The target is a pyridoxamine 5'-phosphate oxidase family protein from an Anaerolineales bacterium, and the binder is an antibody Fv.

Target sequence: MSTQTIPAKAPARLLQERNIWLATNRPDGRPHLTPIWFIWQEDKIFICMKPDSVKARNLAANNAVALSLEDGSDVVICEGTAEYVAPPWSPALMAAFKAKYNWQIDEDKDYGHVMAITPQKWLSWGPA

Starting Fv, VH then VL, each chain numbered sequentially from 1: VH: QVQLVQSGAEVRKPGASVKVSCKASGDTFKFSDISWVRQAPGQGLEWMGGIIVANGTTNYAQAFQGRVTITANESTSTAYMELSSLRSEDTAIYYCARISSYAWGLAYWGAGTLVTVSS VL: DIQMTQSPSTLSASIGDRVTITCRASEGISKYLAWYQQKPGKAPKLLIYKASNLESGAPSRFSGSGSGTDFTLTISSLQPDDFATYYCQQSYSGILTFGGGTKLEIK

Backbone model:
Amino acid sequence: MSTQTIPAKAPARLLQERNIWLATNRPDGRPHLTPIWFIWQEDKIFICMKPDSVKARNLAANNAVALSLEDGSDVVICEGTAEYVAPPWSPALMAAFKAKYNWQIDEDKDYGHVMAITPQKWLSWGPA
Amino acid sequence: QVQLVQSGAEVRKPGASVKVSCKASGDTFKFSDISWVRQAPGQGLEWMGGIIVANGTTNYAQAFQGRVTITANESTSTAYMELSSLRSEDTAIYYCARISSYAWGLAYWGAGTLVTVSS
Amino acid sequence: DIQMTQSPSTLSASIGDRVTITCRASEGISKYLAWYQQKPGKAPKLLIYKASNLESGAPSRFSGSGSGTDFTLTISSLQPDDFATYYCQQSYSGILTFGGGTKLEIK
Repeated sequence: MSTQTIPAKAPARLLQERNIWLATNRPDGRPHLTPIWFIWQEDKIFICMKPDSVKARNLAANNAVALSLEDGSDVVICEGTAEYVAPPWSPALMAAFKAKYNWQIDEDKDYGHVMAITPQKWLSWGPA
Repeated sequence: QVQLVQSGAEVRKPGASVKVSCKASGDTFKFSDISWVRQAPGQGLEWMGGIIVANGTTNYAQAFQGRVTITANESTSTAYMELSSLRSEDTAIYYCARISSYAWGLAYWGAGTLVTVSS
Repeated sequence: DIQMTQSPSTLSASIGDRVTITCRASEGISKYLAWYQQKPGKAPKLLIYKASNLESGAPSRFSGSGSGTDFTLTISSLQPDDFATYYCQQSYSGILTFGGGTKLEIK
């Protein structure tokens, strides 16, 4: 089921679930897939990564992404675009990472590269 | 190793405009947050504005609103600051500086560009 | 724009002295304050970030403290290389602002 509107089950699952799989595009077109911690806030998915990581380089060249929650039977998939979020980061965003992961992202020397993903298309199916 | 290289000194008459360049070295210019800071002779530091290169978002200090325009060119890794309607009190050294996303502070500075406004 | 008030504007001190410079923000800025050292003819140099973190390469005699609106920079034992002008700057807002500066002079 493909929609531009967020599926009814997605918000609660995005708040509760701890990992999301992120697909990015390498410059040569080969896919890259990795799990990542995330925050659902303000109708966006926020992620943090190392500035010199493969996913950071991929997103610099091509900001198209796909994301999937972990359950392959009760599916939530999001397609969208990623945009860089410069400091200062909002207090609400920092508090959300602290609450969900006990992670003070503004104190992390390694994972200081923040991206915001704007969903454009949702795919969802499985038990109601 | 971030380096910021600024264009050379400029002389202008009142009422003119000036555009100063700041070339960054490094392969991450797209994710740069570049500020412009000026310092008049014998005076303190004055933040003018900045640009987030990745999305073109600019912020300007209230004192410069309407007179300053900050832009960036990703293909040349260069940021620009243009100041219009120049007055003699705009005589200053103009620095570009890059924010460290870790420190949330201006960790990398250019050497400065002297702009002299005289009749 | 958040206003930063720095004091004193000028400070005379001797080598070996303990020196304290203060900075006050017009509204709460949490820990997001930086300190810069500037010598004549040179660009400013980041010294302390997020109120209390010493920048790599900065001497350990420098320390910063504070949060909210009131912040201090302390030099525990003044050295000849420390005679300079010091600026605070808030990074809490997307519009940055500097304090007026403190010129530290030899007594």

Every structure and every binding outcome described here was computed by a structure prediction model, not measured in a laboratory.

In the computational model, does VH Tyr102Trp/VL Ser91Gly tighten or loosen the complex with the target? It loosens the complex, and by a large margin. In the parent sequence, Tyr102 in CDR-H3 lies against the target's Asp108 and Lys109, while Ser91 in CDR-L3 makes only slight contact with the target's Pro88. The model finds no placement of the variant that it trusts, so there are no new contacts to compare. One possible factor is size, since tryptophan is bulkier than tyrosine, but the two mutations are not separated. The parent sequence stays as it was.

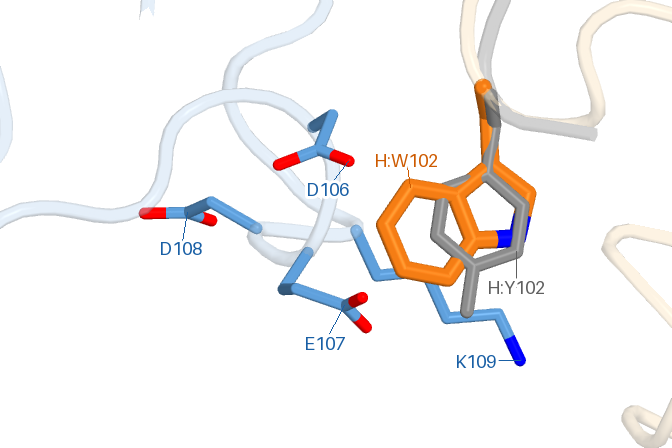
VH Tyr102Trp, with the old side chain in gray, the new one in orange and target residues Asp106, Glu107, Asp108 and Lys109 in blue. Each close-up shows one of several predicted models, with close polar atoms joined by dashes; the discussion ignores those that don't recur across predictions.

Does binding survive VH Phe31His/Trp104Phe plus VL Tyr92Phe intact? No, it is predicted to weaken greatly. Phe31 in CDR-H1 packs against the target's Ala60, Tyr84 and His113. Trp104 in CDR-H3 covers Pro87, Pro88, Trp89, Met94 and Asp106, and Tyr92 in CDR-L3 only grazes Pro88. None of the replacements can be placed reliably. Histidine is more polar than phenylalanine, and phenylalanine is smaller than tryptophan, so the variant probably offers less nonpolar surface at two busy positions. Which mutation matters most is unknown, and none is kept.

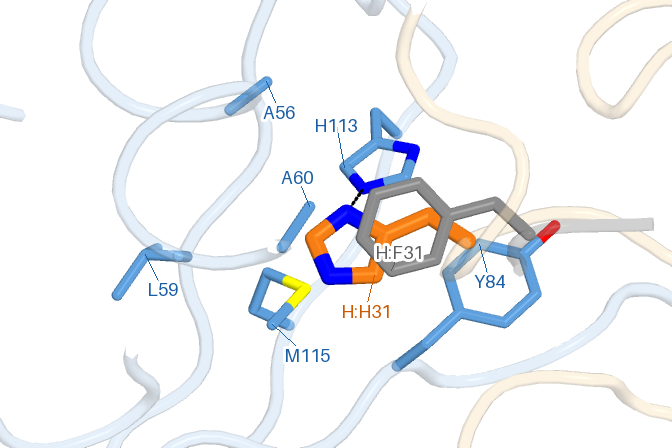
VH Phe31His, shown with target residues Ala56, Leu59, Ala60, Tyr84, His113 and Met115.

Would you expect VH Ile52Phe/Ser101Tyr to loosen this binder's hold on the target? Yes, the model expects it to loosen severely. Ile52 in CDR-H2 packs on the target's Tyr84 and Ala86, and Ser101 in CDR-H3 sits against Pro87. Both mutations bring in a larger aromatic side chain, and crowding is a plausible explanation. The variant has no dependable pose, however, so that remains a guess, and the parent sequence carries on without either change.

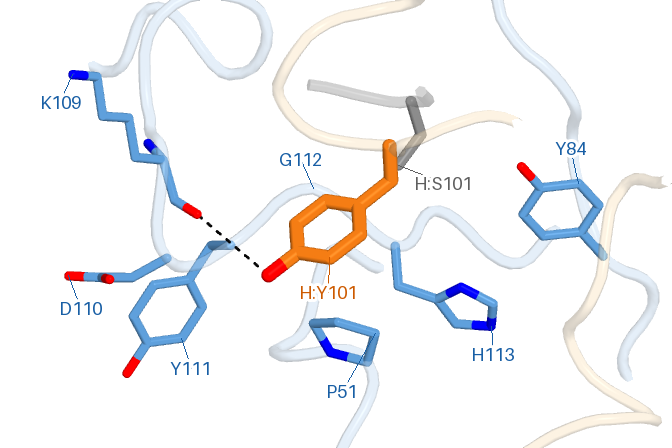
VH Ser101Tyr, shown with target residues Pro51, Tyr84, Lys109, Asp110, Tyr111, Gly112 and His113.

In the computational model, does VH Phe31Tyr/Tyr102Trp/Trp104Glu tighten or loosen the complex with the target? It loosens the complex, again by a large margin. The parent's Phe31 packs on Ala60, Tyr84 and His113, its Tyr102 on Asp108 and Lys109, and its Trp104 on a stretch from Pro87 to Trp89 along with Met94 and Asp106. All of these contacts become uncertain in the variant. Glutamate at 104 would swap a broad aromatic surface for a negative charge near the target's own Asp106, a likely handicap, though the other two mutations may contribute. All three are dropped.

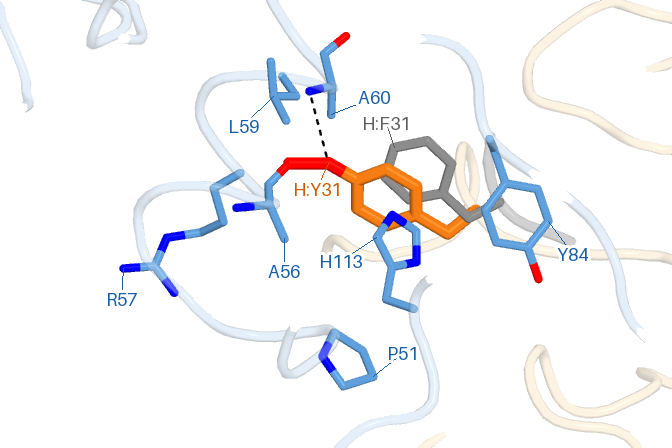
VH Phe31Tyr, shown with target residues Pro51, Ala56, Arg57, Leu59, Ala60, Tyr84 and His113.

Does binding survive VL Tyr92His/Gly94Gln intact? Yes, and it is predicted to improve. Both residues are in CDR-L3, and in the parent sequence both make only slight contact with the target's Pro88. His92 does no more than Tyr92 did, but Gln94 now packs on Pro88. Glycine has no side chain to offer, so the added reach of glutamine may help, although the pair was tested together. Both mutations join the parent sequence.

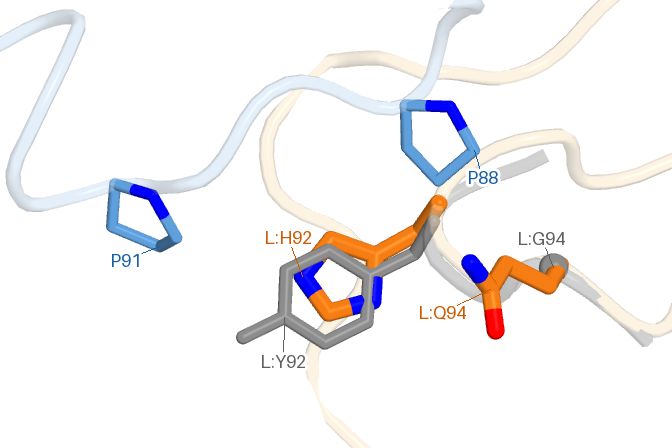
VL Tyr92His and Gly94Gln, shown with target residues Pro88 and Pro91.

Would you expect VH Phe31Trp to loosen this binder's hold on the target? No, the model has it tightening. Phe31 already packs on the target's Ala60, Tyr84 and His113. Trp31 keeps all three and adds Leu59 and Met115, at the cost of a hydrogen bond from the neighboring VH Lys30 to the backbone of Ala60. The larger aromatic surface probably outweighs that loss. Because this mutation is tested alone, the predicted gain belongs to it, and Trp31 enters the parent sequence.

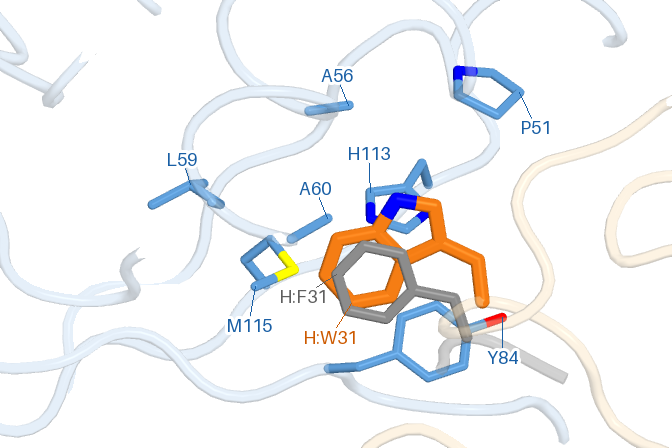
VH Phe31Trp, shown with target residues Pro51, Ala56, Leu59, Ala60, Tyr84, His113 and Met115.

In the computational model, does VH Ala54Pro/Asn55Tyr/Ser101Gly tighten or loosen the complex with the target? It loosens the complex drastically. In CDR-H2, the parent's Ala54 packs on the target's Tyr84, and Asn55 touches the same residue lightly. In CDR-H3, Ser101 now hydrogen-bonds to the backbone of Gly112. The variant settles into no convincing pose. Glycine has no side chain with which to make the Ser101 bond, which may be part of the problem, but the CDR-H2 changes could matter as much. The parent sequence is unchanged.

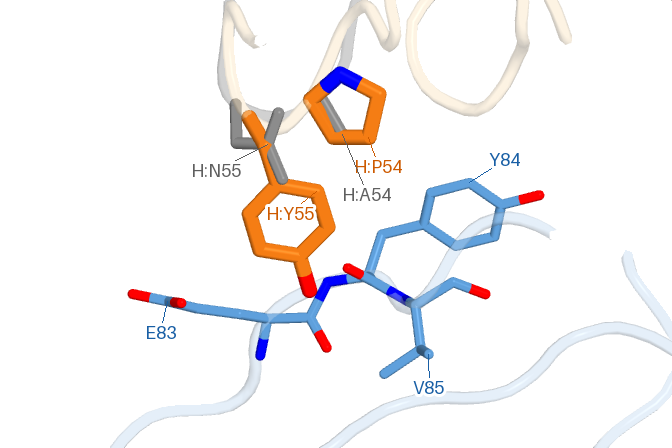
VH Ala54Pro and Asn55Tyr, laid onto the parent's pose, with target residues Glu83, Tyr84 and Val85.

Does binding survive VH Thr28Ile/Thr57Lys/Ser101His intact? Yes, and it is predicted to improve. Thr28 in CDR-H1 barely meets the target's Ala60, whereas Ile28 packs on Arg57. Position 57 in CDR-H2 has no steady target contact before or after. In CDR-H3, Ser101's hydrogen bond to the Gly112 backbone gives way to His101, which packs on Pro51 and Gly112 and hydrogen-bonds to the backbone of Lys109.

Other contacts shift too. VH Trp31 gains a hydrogen bond to the Ala56 backbone, VL Lys31 packs on Glu107, and VL Gln94 trades its packing on Pro88 for a hydrogen bond to the Pro87 backbone. VH Trp104 lets go of Met94. Histidine's combination of size and polarity may suit this spot, but the three mutations share the credit. All are carried forward.

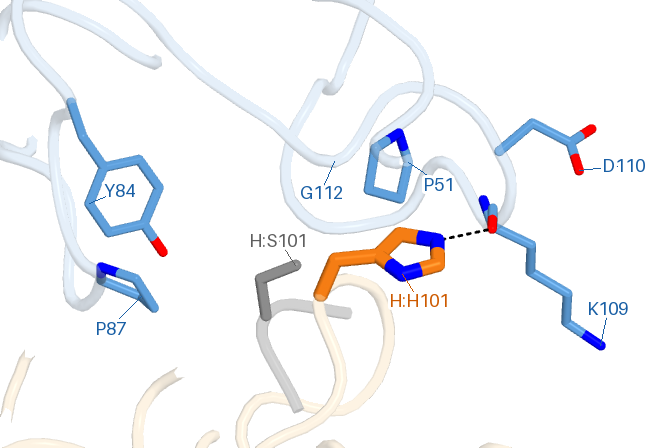
VH Ser101His, shown with target residues Pro51, Tyr84, Pro87, Lys109, Asp110 and Gly112.

Would you expect VH His101Ile to loosen this binder's hold on the target? Yes, the model predicts that it loosens, though less drastically than in the variants that lost their pose. Ile101 packs on the target's Pro51, Pro87, Gly112 and His113, more neighbors than His101 had, and VH Tyr102 gains contacts with Pro51 and Asp110. But the hydrogen bond to the Lys109 backbone disappears, as do VL Lys31's packing on Glu107 and VL Gln94's bond to the Pro87 backbone. Isoleucine's nonpolar side chain cannot hydrogen-bond, which probably explains part of the decline. This is a single mutation, so the result is specific to position 101, and His101 stays.

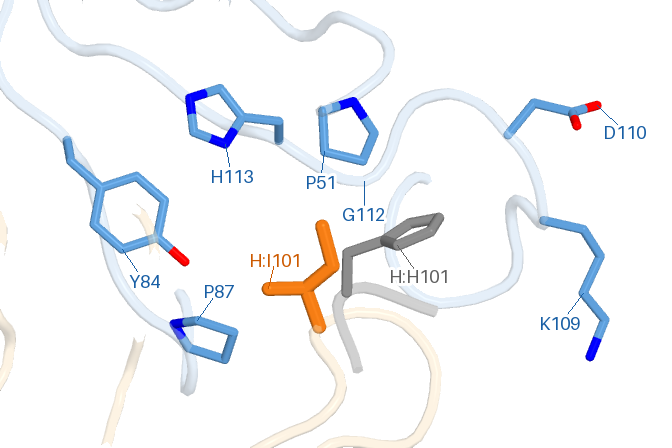
VH His101Ile, shown with target residues Pro51, Tyr84, Pro87, Lys109, Asp110, Gly112 and His113.

In the computational model, does VH Ile52Val/VL Tyr32Trp tighten or loosen the complex with the target? It loosens the complex by a wide margin. Val52 keeps the parent's packing on Tyr84 and Ala86. In CDR-L1, Tyr32's hydrogen bond to the target's Asp106 is replaced by Trp32 packing on Asp106 and Met94. Elsewhere, VH Lys30, Asp33 and His101 gain hydrogen bonds, while His101 leaves Pro51, VH Trp104 leaves Asp106 and VL Lys31 leaves Glu107. With gains and losses this mixed, the contacts do not explain so large a drop. Neither mutation is adopted.

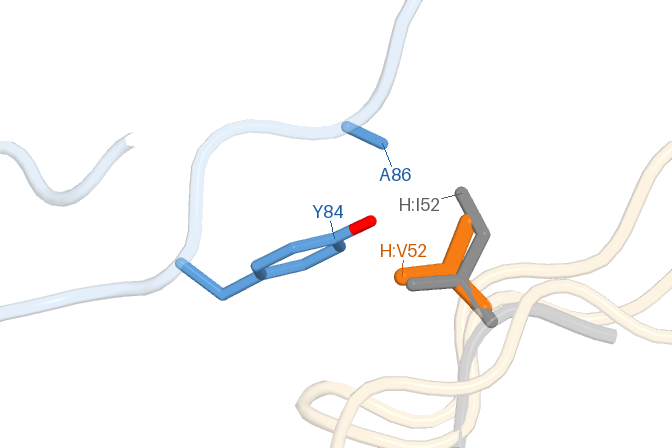
VH Ile52Val, shown with target residues Tyr84 and Ala86.

Does binding survive VH Trp31Leu/Trp104Val intact? No, it is predicted to weaken profoundly. Trp31 hydrogen-bonds to the Ala56 backbone and packs on the target's Leu59, Ala60, Tyr84, His113 and Met115. Trp104 packs on Pro87, Pro88, Trp89 and Asp106. Neither replacement can be located with confidence. Leucine and valine are both smaller than tryptophan and lack its aromatic ring system, so losing surface at two anchors at once is the likely trouble. The parent sequence keeps both tryptophans.

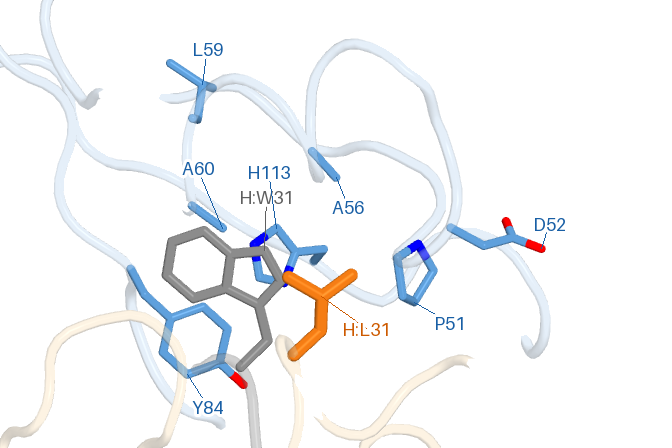
VH Trp31Leu, shown with target residues Pro51, Asp52, Ala56, Leu59, Ala60, Tyr84 and His113.

Would you expect VH Trp31Tyr/VL Gln94Gly to loosen this binder's hold on the target? Yes, the modelled hold loosens heavily. Tyr31 hydrogen-bonds to the backbones of Ala56 and Ala60 and still packs on Ala60, Tyr84 and His113, but it gives up Leu59 and Met115. Gly94 loses the bond to the Pro87 backbone and only brushes Pro88. VH Lys30 regains its bond to the Ala60 backbone, and VL Lys31 no longer packs on Glu107. The smaller side chains at both positions probably leave less of the target covered, though the shares cannot be divided. Trp31 and Gln94 remain.

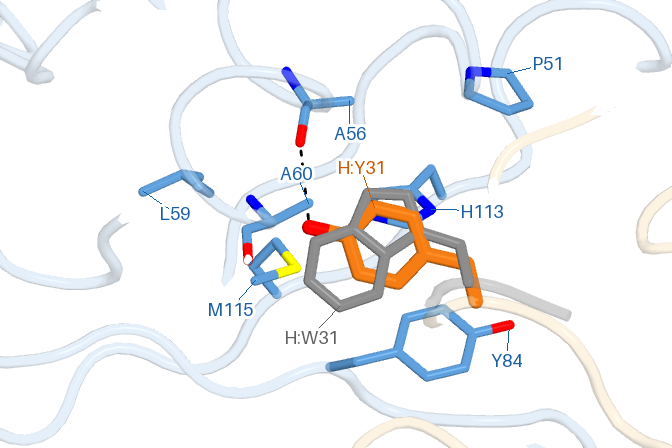
VH Trp31Tyr, shown with target residues Pro51, Ala56, Leu59, Ala60, Tyr84, His113 and Met115.

In the computational model, does VH Trp104Val plus VL Tyr49Glu/His92Met tighten or loosen the complex with the target? It loosens the complex, and the predicted drop is large. Val104 holds on to Pro87 and Pro88 but loses Trp89 and Asp106. Tyr49, a VL framework residue, touches Lys109 lightly, while Glu49 has no steady contact. Met92 grazes Pro88 just as His92 did.

Around them, VH Lys30 and Asp33 gain hydrogen bonds and Ile99 packs on Pro87, while Ile52 loses Ala86, His101 loses Gly112 and VL Lys31 loses Glu107. Valine's smaller surface is a reasonable suspect, but not an isolated one. The parent sequence goes on unaltered.

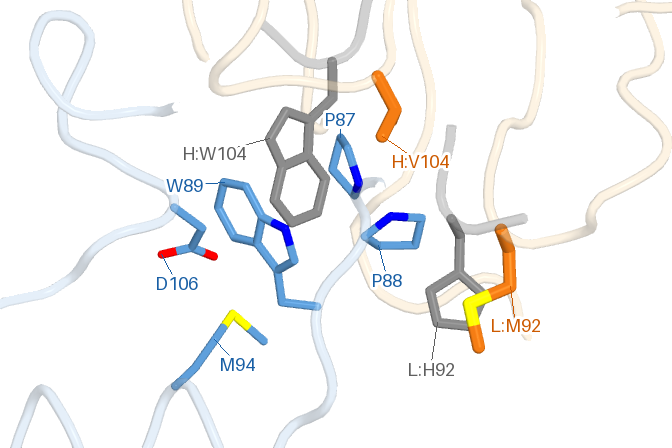
VH Trp104Val and VL His92Met, shown with target residues Pro87, Pro88, Trp89, Met94 and Asp106.

Does binding survive VH His101Leu plus VL Lys50Asn/Ser91Tyr intact? No, it is predicted to weaken markedly. Leu101 keeps Pro51 but loses Gly112 and the hydrogen bond to the Lys109 backbone. In CDR-L2, Asn50 preserves Lys50's bond to the Asp106 backbone and adds one to Glu107. Tyr91 touches Pro88 as lightly as Ser91 did.

VH Lys30 and Tyr102 pick up contacts, while VL Lys31 and Gln94 lose theirs with Glu107 and Pro87. Leucine, like isoleucine, cannot replace histidine's hydrogen bond, which may account for some of the loss. None of the three mutations is retained.

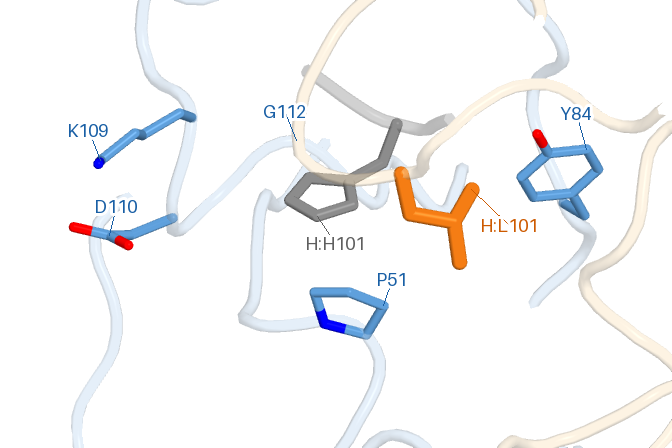
VH His101Leu, shown with target residues Pro51, Tyr84, Lys109, Asp110 and Gly112.

Would you expect VH Ala54Asp/Tyr102Arg to loosen this binder's hold on the target? Yes, it is expected to loosen dramatically. Ala54 packs on the target's Tyr84 and Tyr102 on its Lys109, and the model cannot settle on a pose once both are changed. Arginine would set a positive charge near the positively charged Lys109, a plausible source of repulsion, but Asp54 may be equally at fault. Ala54 and Tyr102 stay in place.

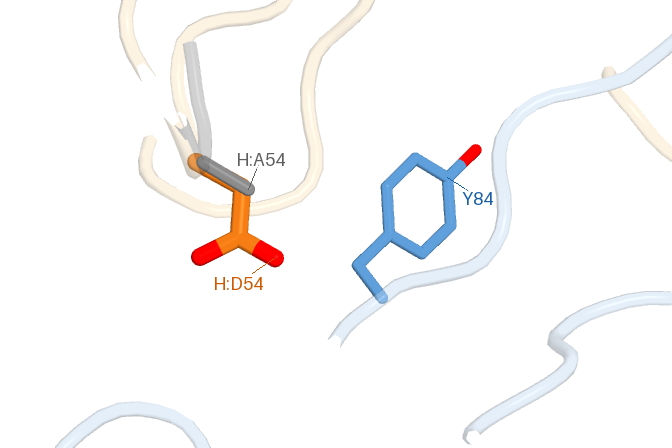
VH Ala54Asp, laid onto the parent's pose, with target residue Tyr84.

In the computational model, does VH Ile28Asp/Trp104Val plus VL Tyr32Lys tighten or loosen the complex with the target? It loosens the complex, once more by a large margin. The parent's Ile28 packs on Arg57, its Trp104 on Pro87, Pro88, Trp89 and Asp106, and its VL Tyr32 hydrogen-bonds to Asp106. No trustworthy pose emerges for the variant. Asp28 near Arg57 and Lys32 near Asp106 would pair opposite charges, so charge alone does not account for the result. Losing tryptophan's surface may, but the mutations are not separated. The parent sequence stands.

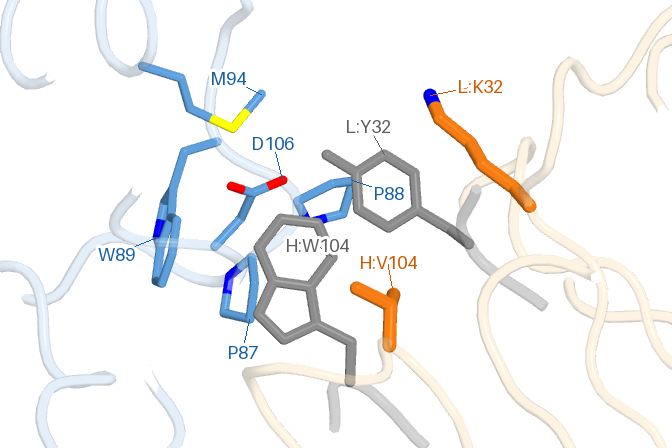
VH Trp104Val and VL Tyr32Lys, shown with target residues Pro87, Pro88, Trp89, Met94 and Asp106.

The best design overall is therefore the parent sequence carrying VH Thr28Ile, Phe31Trp, Thr57Lys and Ser101His with VL Tyr92His and Gly94Gln. Its predicted binding is far better than that of the starting Fv.

Final Fv, VH then VL: VH: QVQLVQSGAEVRKPGASVKVSCKASGDIFKWSDISWVRQAPGQGLEWMGGIIVANGKTNYAQAFQGRVTITANESTSTAYMELSSLRSEDTAIYYCARISHYAWGLAYWGAGTLVTVSS VL: DIQMTQSPSTLSASIGDRVTITCRASEGISKYLAWYQQKPGKAPKLLIYKASNLESGAPSRFSGSGSGTDFTLTISSLQPDDFATYYCQQSHSQILTFGGGTKLEIK

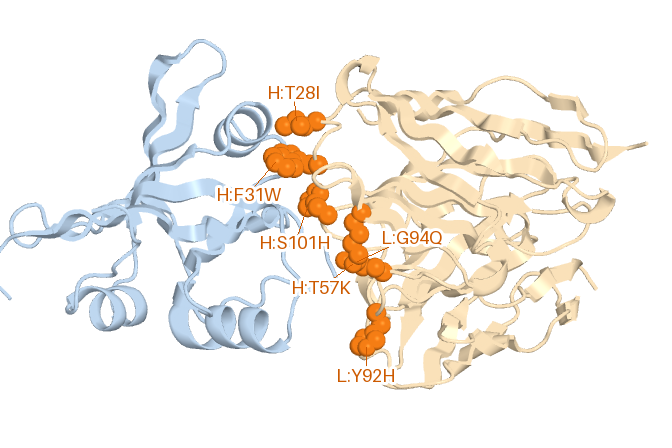
The whole final complex, with the target in pale blue, the binder in pale orange and the side chains that differ from the start as orange spheres.

What does this target want from a binder? The predictions favor a large aromatic side chain at VH 31, set among the target's Ala60, Tyr84 and His113. Tryptophan beats phenylalanine there in a direct comparison, while histidine, tyrosine and leucine appear only in weaker variants that carry other mutations. VH 104 also seems to want tryptophan against Pro87, Pro88 and Trp89: phenylalanine, valine and glutamate all accompany large losses, though never alone.

At VH 101, the model favors a side chain that can both pack and hydrogen-bond near Pro51, Lys109 and Gly112. Histidine serves well, and isoleucine on its own is worse. Tyrosine at VH 102 and the small alanine at VH 54 are best left alone, with the caution that their replacements were always tested in company.

On the light chain, the target's acidic Asp106 and Glu107 suit positive and polar side chains. Lys31 forms a salt bridge with both, Tyr32 and Lys50 hydrogen-bond at Asp106, and Asn53 hydrogen-bonds to Glu107. Gln94 adds a polar contact at the Pro87 backbone. The main things to avoid are shrinking the two heavy-chain tryptophans, placing a purely nonpolar side chain at VH 101, and judging a mutation by its number of contacts alone, since Ile101 touches more residues than His101 and is still predicted to bind less well.